Q: The target is Arabidopsis SKP1-like protein 7: MSTKKIMLKSSDGKMFEIEEETARQCQTIAHMIEAECTDNVIPVSNVTSEILEMVIEYCNKHHVDAANPCSDEDLKKWDKEFMEKDQYTIFHLMNAAYDLHIKSLLALAYQTVADMVNDNKWAFE

The starting minibinder is: QLEGYSEEDREALSLAFRIYDFFIRFFFRARNGNPEALEEVRFLESVRDKRSYEFLEIFRELNQ

This is the structural model for those sequences.
């Protein structure tokens, strides 16, 4: 039952330890795990430590544990609060989600930008 | 490539292009205070079309 932990290395060199199950939500990372036998450190070359920390936080929250399921409504509220970030941060989260193939995070970031543009909160003009 | 696209697909694709165009403009306006902003503009311009079509596939999954 014990899951293996893996190490992710951000583009600025910081190391993050996560559960392998959480990392498998990222298609790119899952492929790296399966393709490489030396599974100690997986570089995430285009993601700074600040953004990678947010990505991991998202993935941990969305990792469904049968012992602690989160309701759909609670998760939607969490997602909304998680996306209360500036334009620069949302942009980098979009790129990270794209590069790591985290479809749910990418869609969340896309919807956030569309909503902000429609509400004129960001100077879209 | 637009053959066979529904109106919903075209709308999603249009939104994806608008999101990338928004960030292209965002970084272009920031260029004088951020020397790397023009690199972001060039990058976004180079990937906008491909990534917009890839967003369309993800958007379809979300609406199922």
């Amino acid at each position: 039952m014990s899951t293996k932990k893996i190490m992710l290395k951000s583009s600025d060199g910081k190391m993050f330890e996560i559960e392998e199950e959480t990392a498998r939500q990222c298609q790119t990372i899952a492929h790296m795990i399966e393709a490489e036998c030396t599974d100690n450190v997986i570089p995430v070359s285009n993601v700074t430590s600040e953004i990678l920390e947010m990505v991991i936080e998202y993935c941990n929250k969305h990792h469904v544990d049968a012992a602690n399921p989160c309701s759909d409504e609670d998760l939607k509220k969490w997602d909304k609060e998680f996306m209360e970030k500036d334009q620069y941060t949302i942009f980098h989260l979009m790129n990270a989600a794209y590069d790591l193939h985290i479809k749910s995070l990418l869609a969340l970031a896309y919807q956030t930008v569309a909503d902000m543009v429609n509400d004129n909160k960001w100077a879209f003009e | 490539q637009l053959e066979g696209y529904s109106e919903e697909d075209r709308e999603a694709l249009s939104l994806a292009f608008r999101i990338y165009d928004f960030f292209i403009r965002f970084f272009f306006r920031a260029r004088n205070g951020n020397p790397e902003a023009l690199e972001e503009v060039r990058f976004l311009e180079s990937v906008r079309d491909k990534r917009s079509y890839e967003f369309l596939e993800i958007f379809r999954e979300l609406n199922q």

A: All structures and binding effects here are computed, so they are plausible guesses rather than measurements.

Q: What do the binder mutations p.Phe22Met, p.Phe23Lys and p.Glu61Met do?

A: They are predicted to be very harmful, leaving no reliable pose. In the starting design, helix 1's Phe22 packs against target Val117, Trp122 and Phe124, and Phe23 against target Phe91, Met94 and Val113. Lysine probably suits that greasy surface poorly. Helix 2 also loses Glu61's salt bridge to target Lys103.

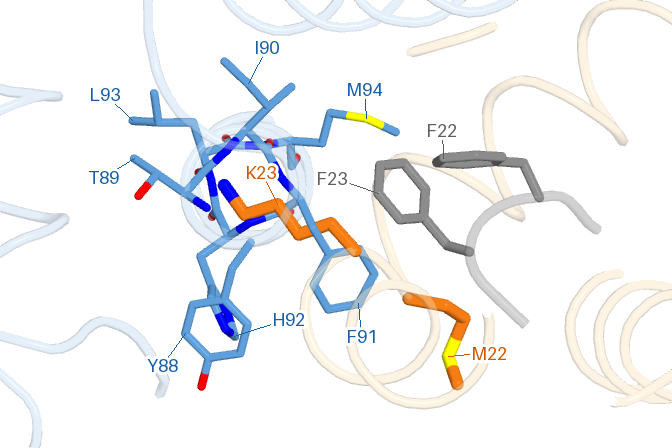
Mutations p.Phe22Met and p.Phe23Lys overlaid near target Phe91 and Met94, with old side chains gray, new ones orange and target residues blue. Only one of the repeated predictions is pictured each time, with dashes for its possible hydrogen bonds; only those that persist from model to model count as bonds in the text.

Q: And p.Phe26Leu with p.Phe55Ala?

A: This mutant scores far below the start, with no dependable placement. Rings that touch target Gln87 and Tyr110, respectively, give way to smaller groups, and their effects cannot be separated.

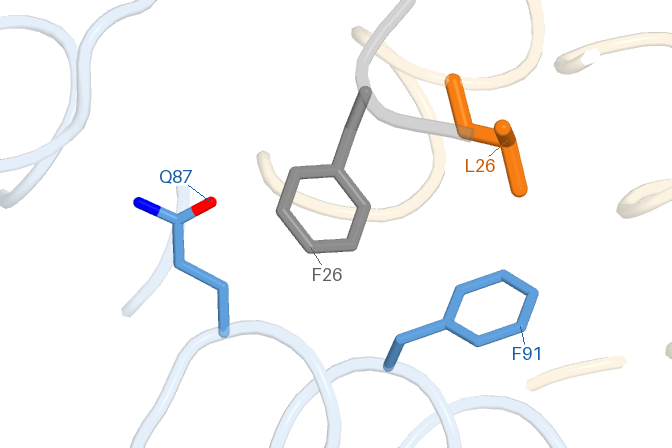
Mutation p.Phe26Leu overlaid near target Gln87 and Phe91.

Q: What about p.Phe22Tyr and p.Arg25Glu?

A: The pair is predicted to be helpful and becomes the template for further mutations. Tyr22 keeps the ring's packing and adds hydrogen bonds to target Gln87 and the Trp122 backbone. Glu25 rests against target Phe124, which arginine only grazes, and binder Phe26 joins it there.

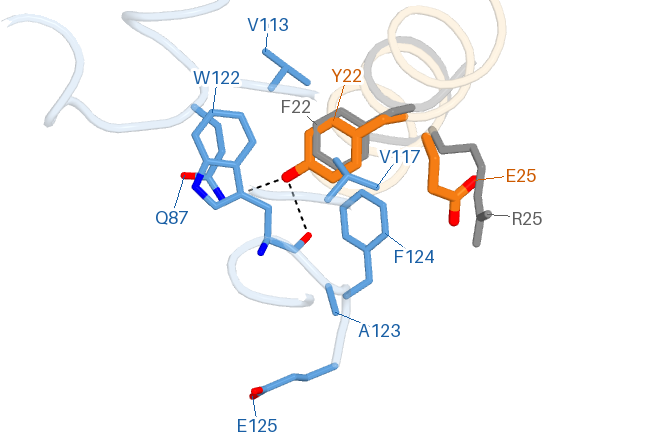
Mutations p.Phe22Tyr and p.Arg25Glu with target Gln87, Trp122 and Phe124.

Q: How do p.Tyr22His and p.Arg51Gln fare?

A: They are computed to be strongly unfavorable. The shorter histidine still bonds to target Gln87 but misses the Trp122 backbone. On helix 2, Gln51 stays against target Tyr98 but lacks arginine's hydrogen bond to Asn95 and salt bridge to Asp99.

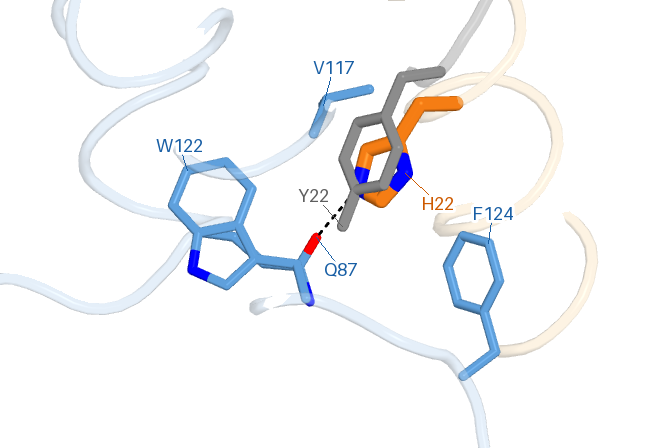
Mutation p.Tyr22His with target Gln87 and Trp122.

Q: Next, p.Ile19Trp, p.Tyr20Gln and p.Glu54Leu?

A: The mutant underperforms badly in silico, and its pose is uncertain. Tryptophan may crowd helix 1's position 19, which lies against target Met94, Tyr110 and Val113. The template's Tyr20 and Glu54, hydrogen-bonded to target Tyr110 and Tyr98 respectively, are also replaced.

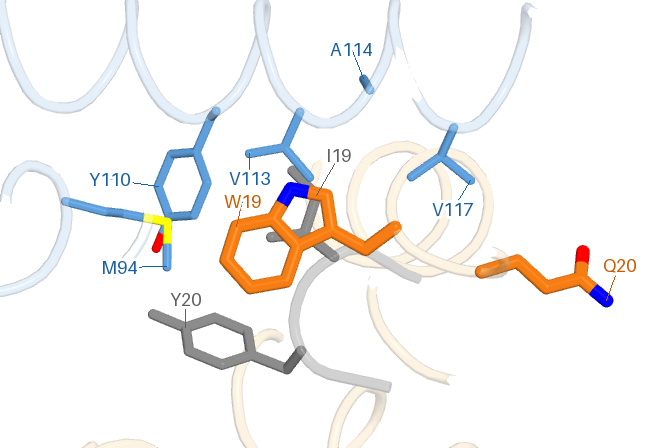
Mutations p.Ile19Trp and p.Tyr20Gln overlaid near target Met94 and Tyr110.

Q: What of p.Ile19Tyr, p.Phe55Tyr and p.Glu61Leu?

A: These are predicted to weaken binding greatly, with no trustworthy pose. Another large ring at 19 again suggests crowding, though position 55 also gains a hydroxyl near target Tyr110, and leucine cannot form a salt bridge with target Lys103.

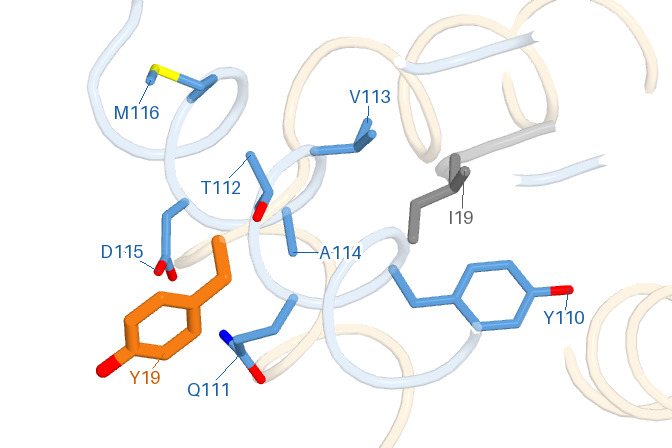
Mutation p.Ile19Tyr overlaid near target Tyr110 and Val113.

Q: And p.Tyr22Val, p.Phe23Leu and p.Glu25Tyr?

A: They score far below the template, without a settled pose. Losing both rings probably underfills the hydrophobic surface from target Phe91 to Trp122, while tyrosine adds bulk beside target Phe124.

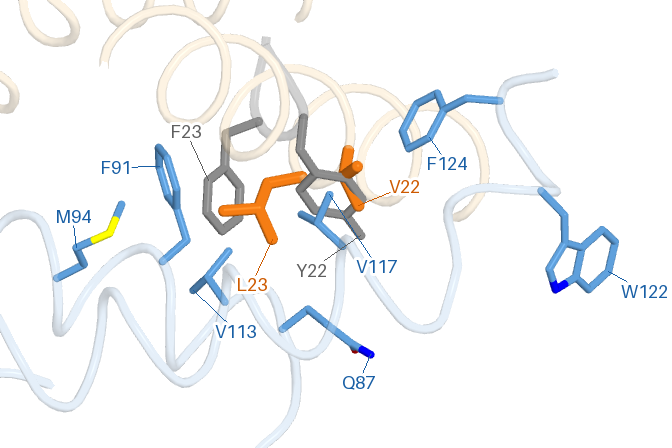
Mutations p.Tyr22Val and p.Phe23Leu with target Phe91, Val117 and Trp122.

Q: How about p.Tyr22Phe, p.Glu25Asp and p.Arg51Glu?

A: The combination is predicted to be very harmful and yields no credible pose. Position 22 loses its hydroxyl and 25 shortens. Reversing the charge at 51 may cause repulsion from target Asp99.

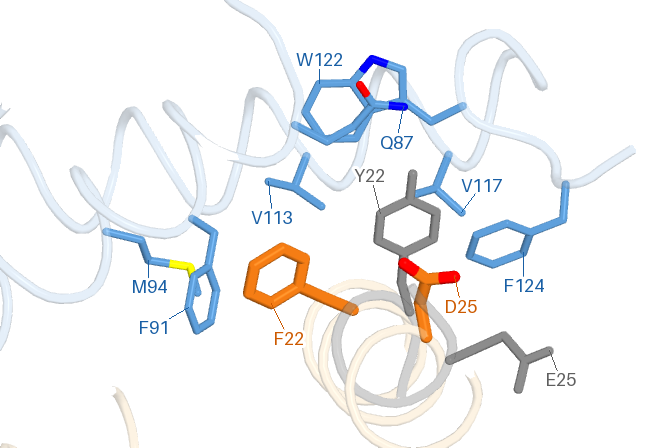
Mutations p.Tyr22Phe and p.Glu25Asp overlaid near target Trp122 and Phe124.

Q: What happens with p.Glu25Lys, p.Phe26Leu and p.Glu54Ala?

A: The mutant is computed to be highly unfavorable, its placement unresolved. Positions 25 and 26 both change beside target Phe124, and alanine cannot keep Glu54's hydrogen bond to target Tyr98. Any of these could matter.

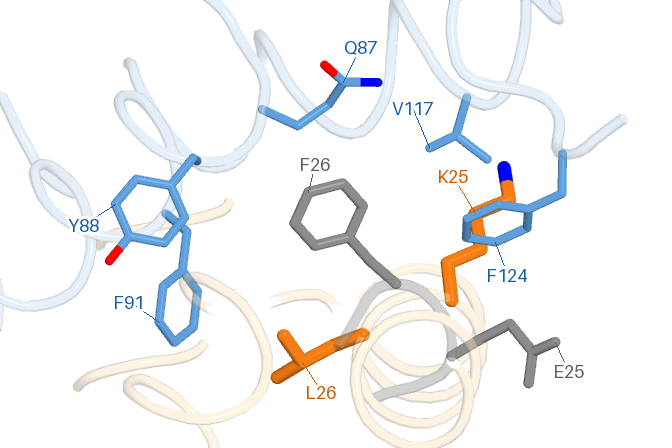
Mutations p.Glu25Lys and p.Phe26Leu overlaid near target Gln87 and Phe124.

Q: And p.Tyr22Phe with p.Glu54Asp?

A: This pair is predicted to be harmless, though no improvement, so the template stays. Phe22 gives up the hydrogen bonds but still covers target Val117, Trp122 and Phe124, suggesting the ring matters more than the hydroxyl. Asp54 preserves the bond to target Tyr98.

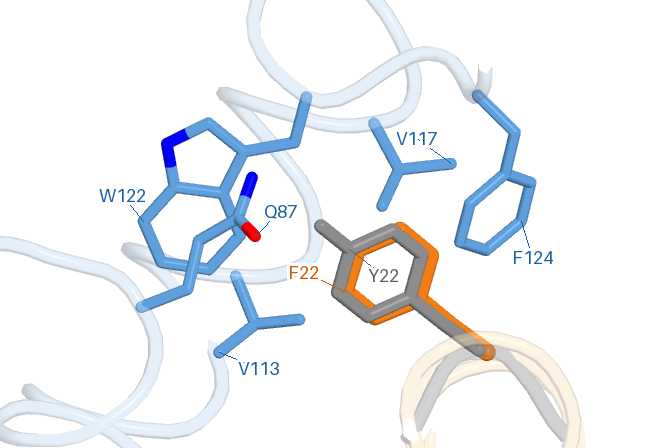
Mutation p.Tyr22Phe with target Val117, Trp122 and Phe124.

Q: What about p.Ile19Thr, p.Phe23Leu and p.Leu44Phe?

A: They underperform severely in silico, giving no reliable pose. Threonine brings polarity to a hydrophobic contact, leucine offers target Phe91 and Met94 less surface, and helix 2's position 44 grows beside that same Phe91.

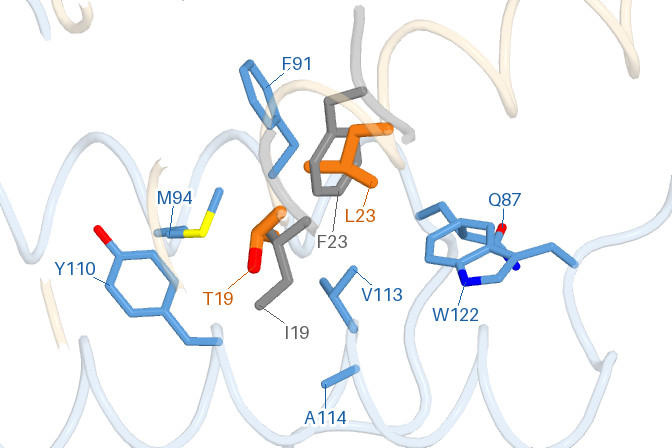
Mutations p.Phe23Leu and p.Ile19Thr with target Phe91, Met94 and Tyr110.

Q: How does p.Phe26Leu do with p.Leu62Ala?

A: It scores far below the template, with no convincing placement. Phe26 touches target Gln87 and Phe124, whereas helix 2's Leu62 merely brushes target Lys103 and Ala107. These contacts do not readily explain so large a drop.

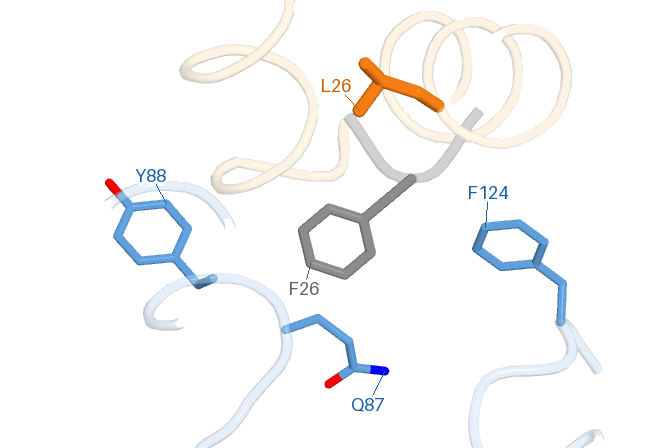
Mutation p.Phe26Leu overlaid near target Gln87 and Phe124.

Q: And p.Leu15Arg, p.Ile19Val and p.Ala30Arg?

A: Together they are predicted to strengthen binding, and form the new template. Arg15 stays against target Ala114, which Val19 now reaches while keeping isoleucine's contacts. Further along helix 1, Arg30 hydrogen-bonds to the target Phe124 backbone, where alanine makes no lasting contact. Binder Arg51 loses its bond to target Asn95.

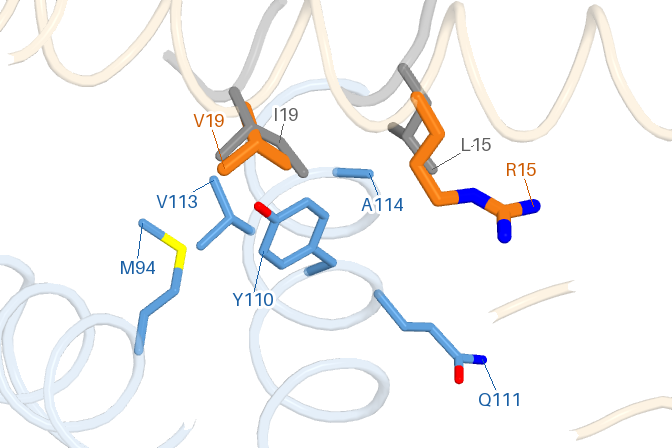
Mutations p.Ile19Val and p.Leu15Arg with target Met94, Tyr110 and Ala114.

Q: What do p.Phe27Met, p.Arg51Met and p.Phe55Arg do?

A: They are predicted to be very harmful, and the pose becomes uncertain. Helix 1 loses a ring against target Tyr88 and Phe91, and position 51 loses its charge near target Tyr98. Arg55 probably fits poorly in phenylalanine's place against target Ala107 and Tyr110.

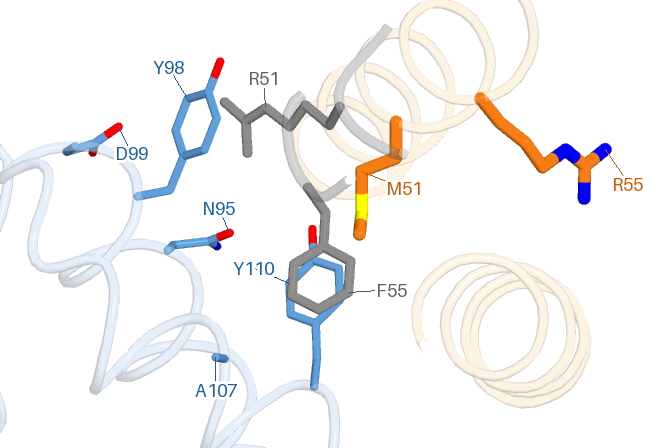
Mutations p.Arg51Met and p.Phe55Arg overlaid near target Tyr98 and Tyr110.

Q: How about p.Arg15Lys, p.Phe26Leu and p.Glu40Tyr?

A: This mutant outperforms the template in silico and replaces it. Lys15 adds a hydrogen bond to target Gln111, and helix 2's Tyr40 offers target Phe91 an aromatic partner instead of an acid. Leu26 keeps target Tyr88 and Phe124, while binder Arg30 gains a bond to Tyr88. Positions 22 and 26 both release target Gln87. Leucine's effect at 26 thus seems to depend on the accompanying residues.

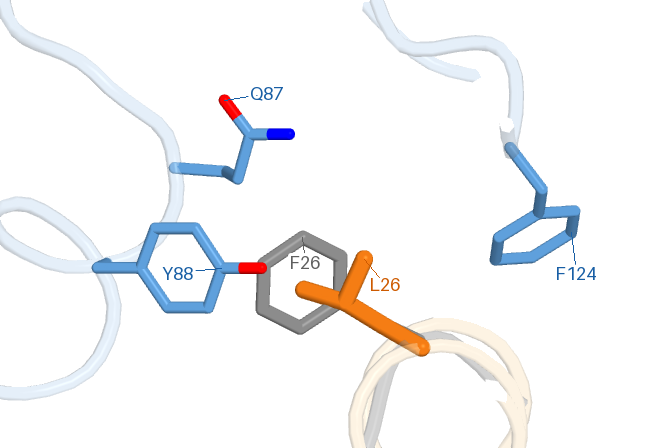
Mutation p.Phe26Leu with target Gln87, Tyr88 and Phe124.

Q: And p.Lys15Arg, p.Arg18Leu and p.Phe55Ala?

A: They score about level with the template, which is retained. Arg15 keeps the bond to target Gln111. Leu18 packs on target Ala114 and Val117, where arginine only skims Asn118. Ala55 keeps target Tyr110 but loses Ala107, which binder Phe59 picks up, perhaps compensating.

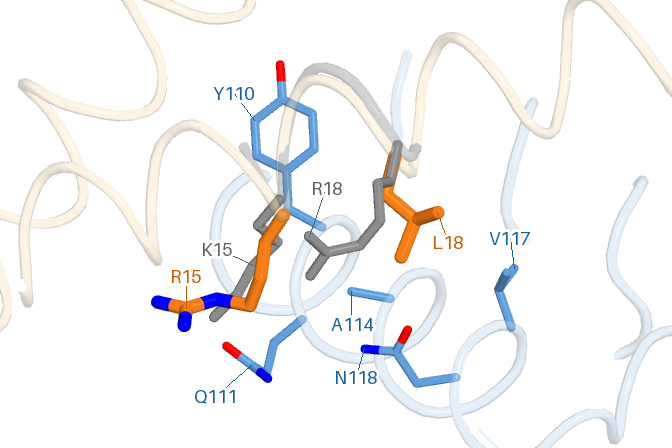
Mutations p.Lys15Arg and p.Arg18Leu with target Gln111, Ala114 and Val117.

Q: What about p.Ile58Gln with p.Glu61Gln?

A: The pair is computed to be strongly unfavorable. Neither glutamine holds the target, so helix 2 loses its packing and salt bridge at target Lys103. The binder shifts and its Lys15 leaves target Gln111 and Ala114, suggesting that the Lys103 contacts anchor the pose.

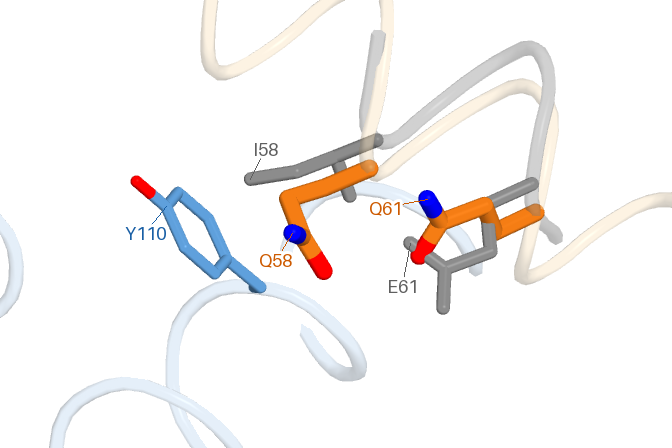
Mutations p.Ile58Gln and p.Glu61Gln with target Tyr110, the old binder overlaid on the new pose.

Q: And p.Arg18Phe, p.Ile58Val and p.Glu61Asp?

A: These are predicted to weaken binding sharply. Yet Phe18 gains target Val117, Val58 still touches target Lys103, and Asp61 keeps the salt bridge. Some packing is lost at target Lys103 and Gln111, but the contacts explain the drop poorly.

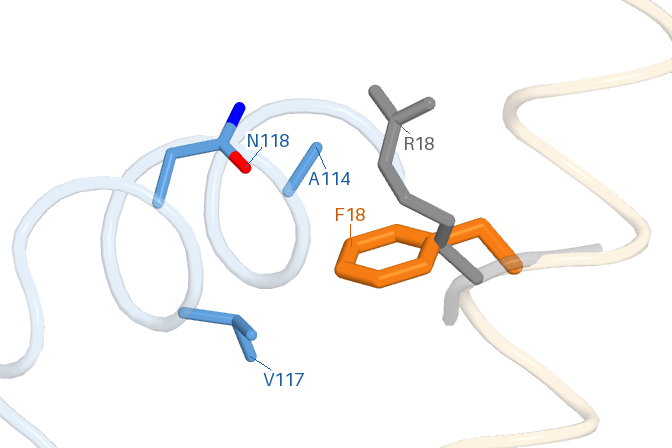
Mutation p.Arg18Phe with target Ala114, Val117 and Asn118.

Q: Which design comes out best?

A: The template carrying p.Leu15Lys, p.Ile19Val, p.Phe22Tyr, p.Arg25Glu, p.Phe26Leu, p.Ala30Arg and p.Glu40Tyr scores far above the start, with a confidently predicted interface: QLEGYSEEDREALSKAFRVYDYFIELFFRRRNGNPEALEYVRFLESVRDKRSYEFLEIFRELNQ

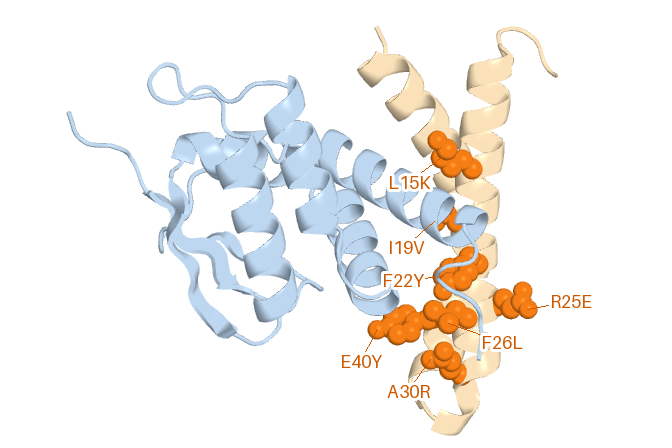
The final complex, target pale blue and binder pale orange, with side chains changed from the start as orange spheres.

Q: What does this target want from a binder?

A: The predictions favor a hydrophobic face on helix 1: compact Val19 against target Met94 and Tyr110, a six-membered aromatic ring at 22 against target Val117, Trp122 and Phe124, and Phe23 and Phe27 against target Phe91. Helix 2's Tyr40 and Leu44 also cover that ring.

At the edges, they favor a long basic residue at 15 for target Gln111, Arg30 for target Tyr88 and Glu125, Arg51 and an acid at 54 beside target Tyr98, and Ile58 with Glu61 at target Lys103.

They disfavor bulky or polar residues at 19, losing the ring at 23, charge at 55, and neutralizing 51 or 61. Because every mutant combines mutations, these single-position preferences remain inferences.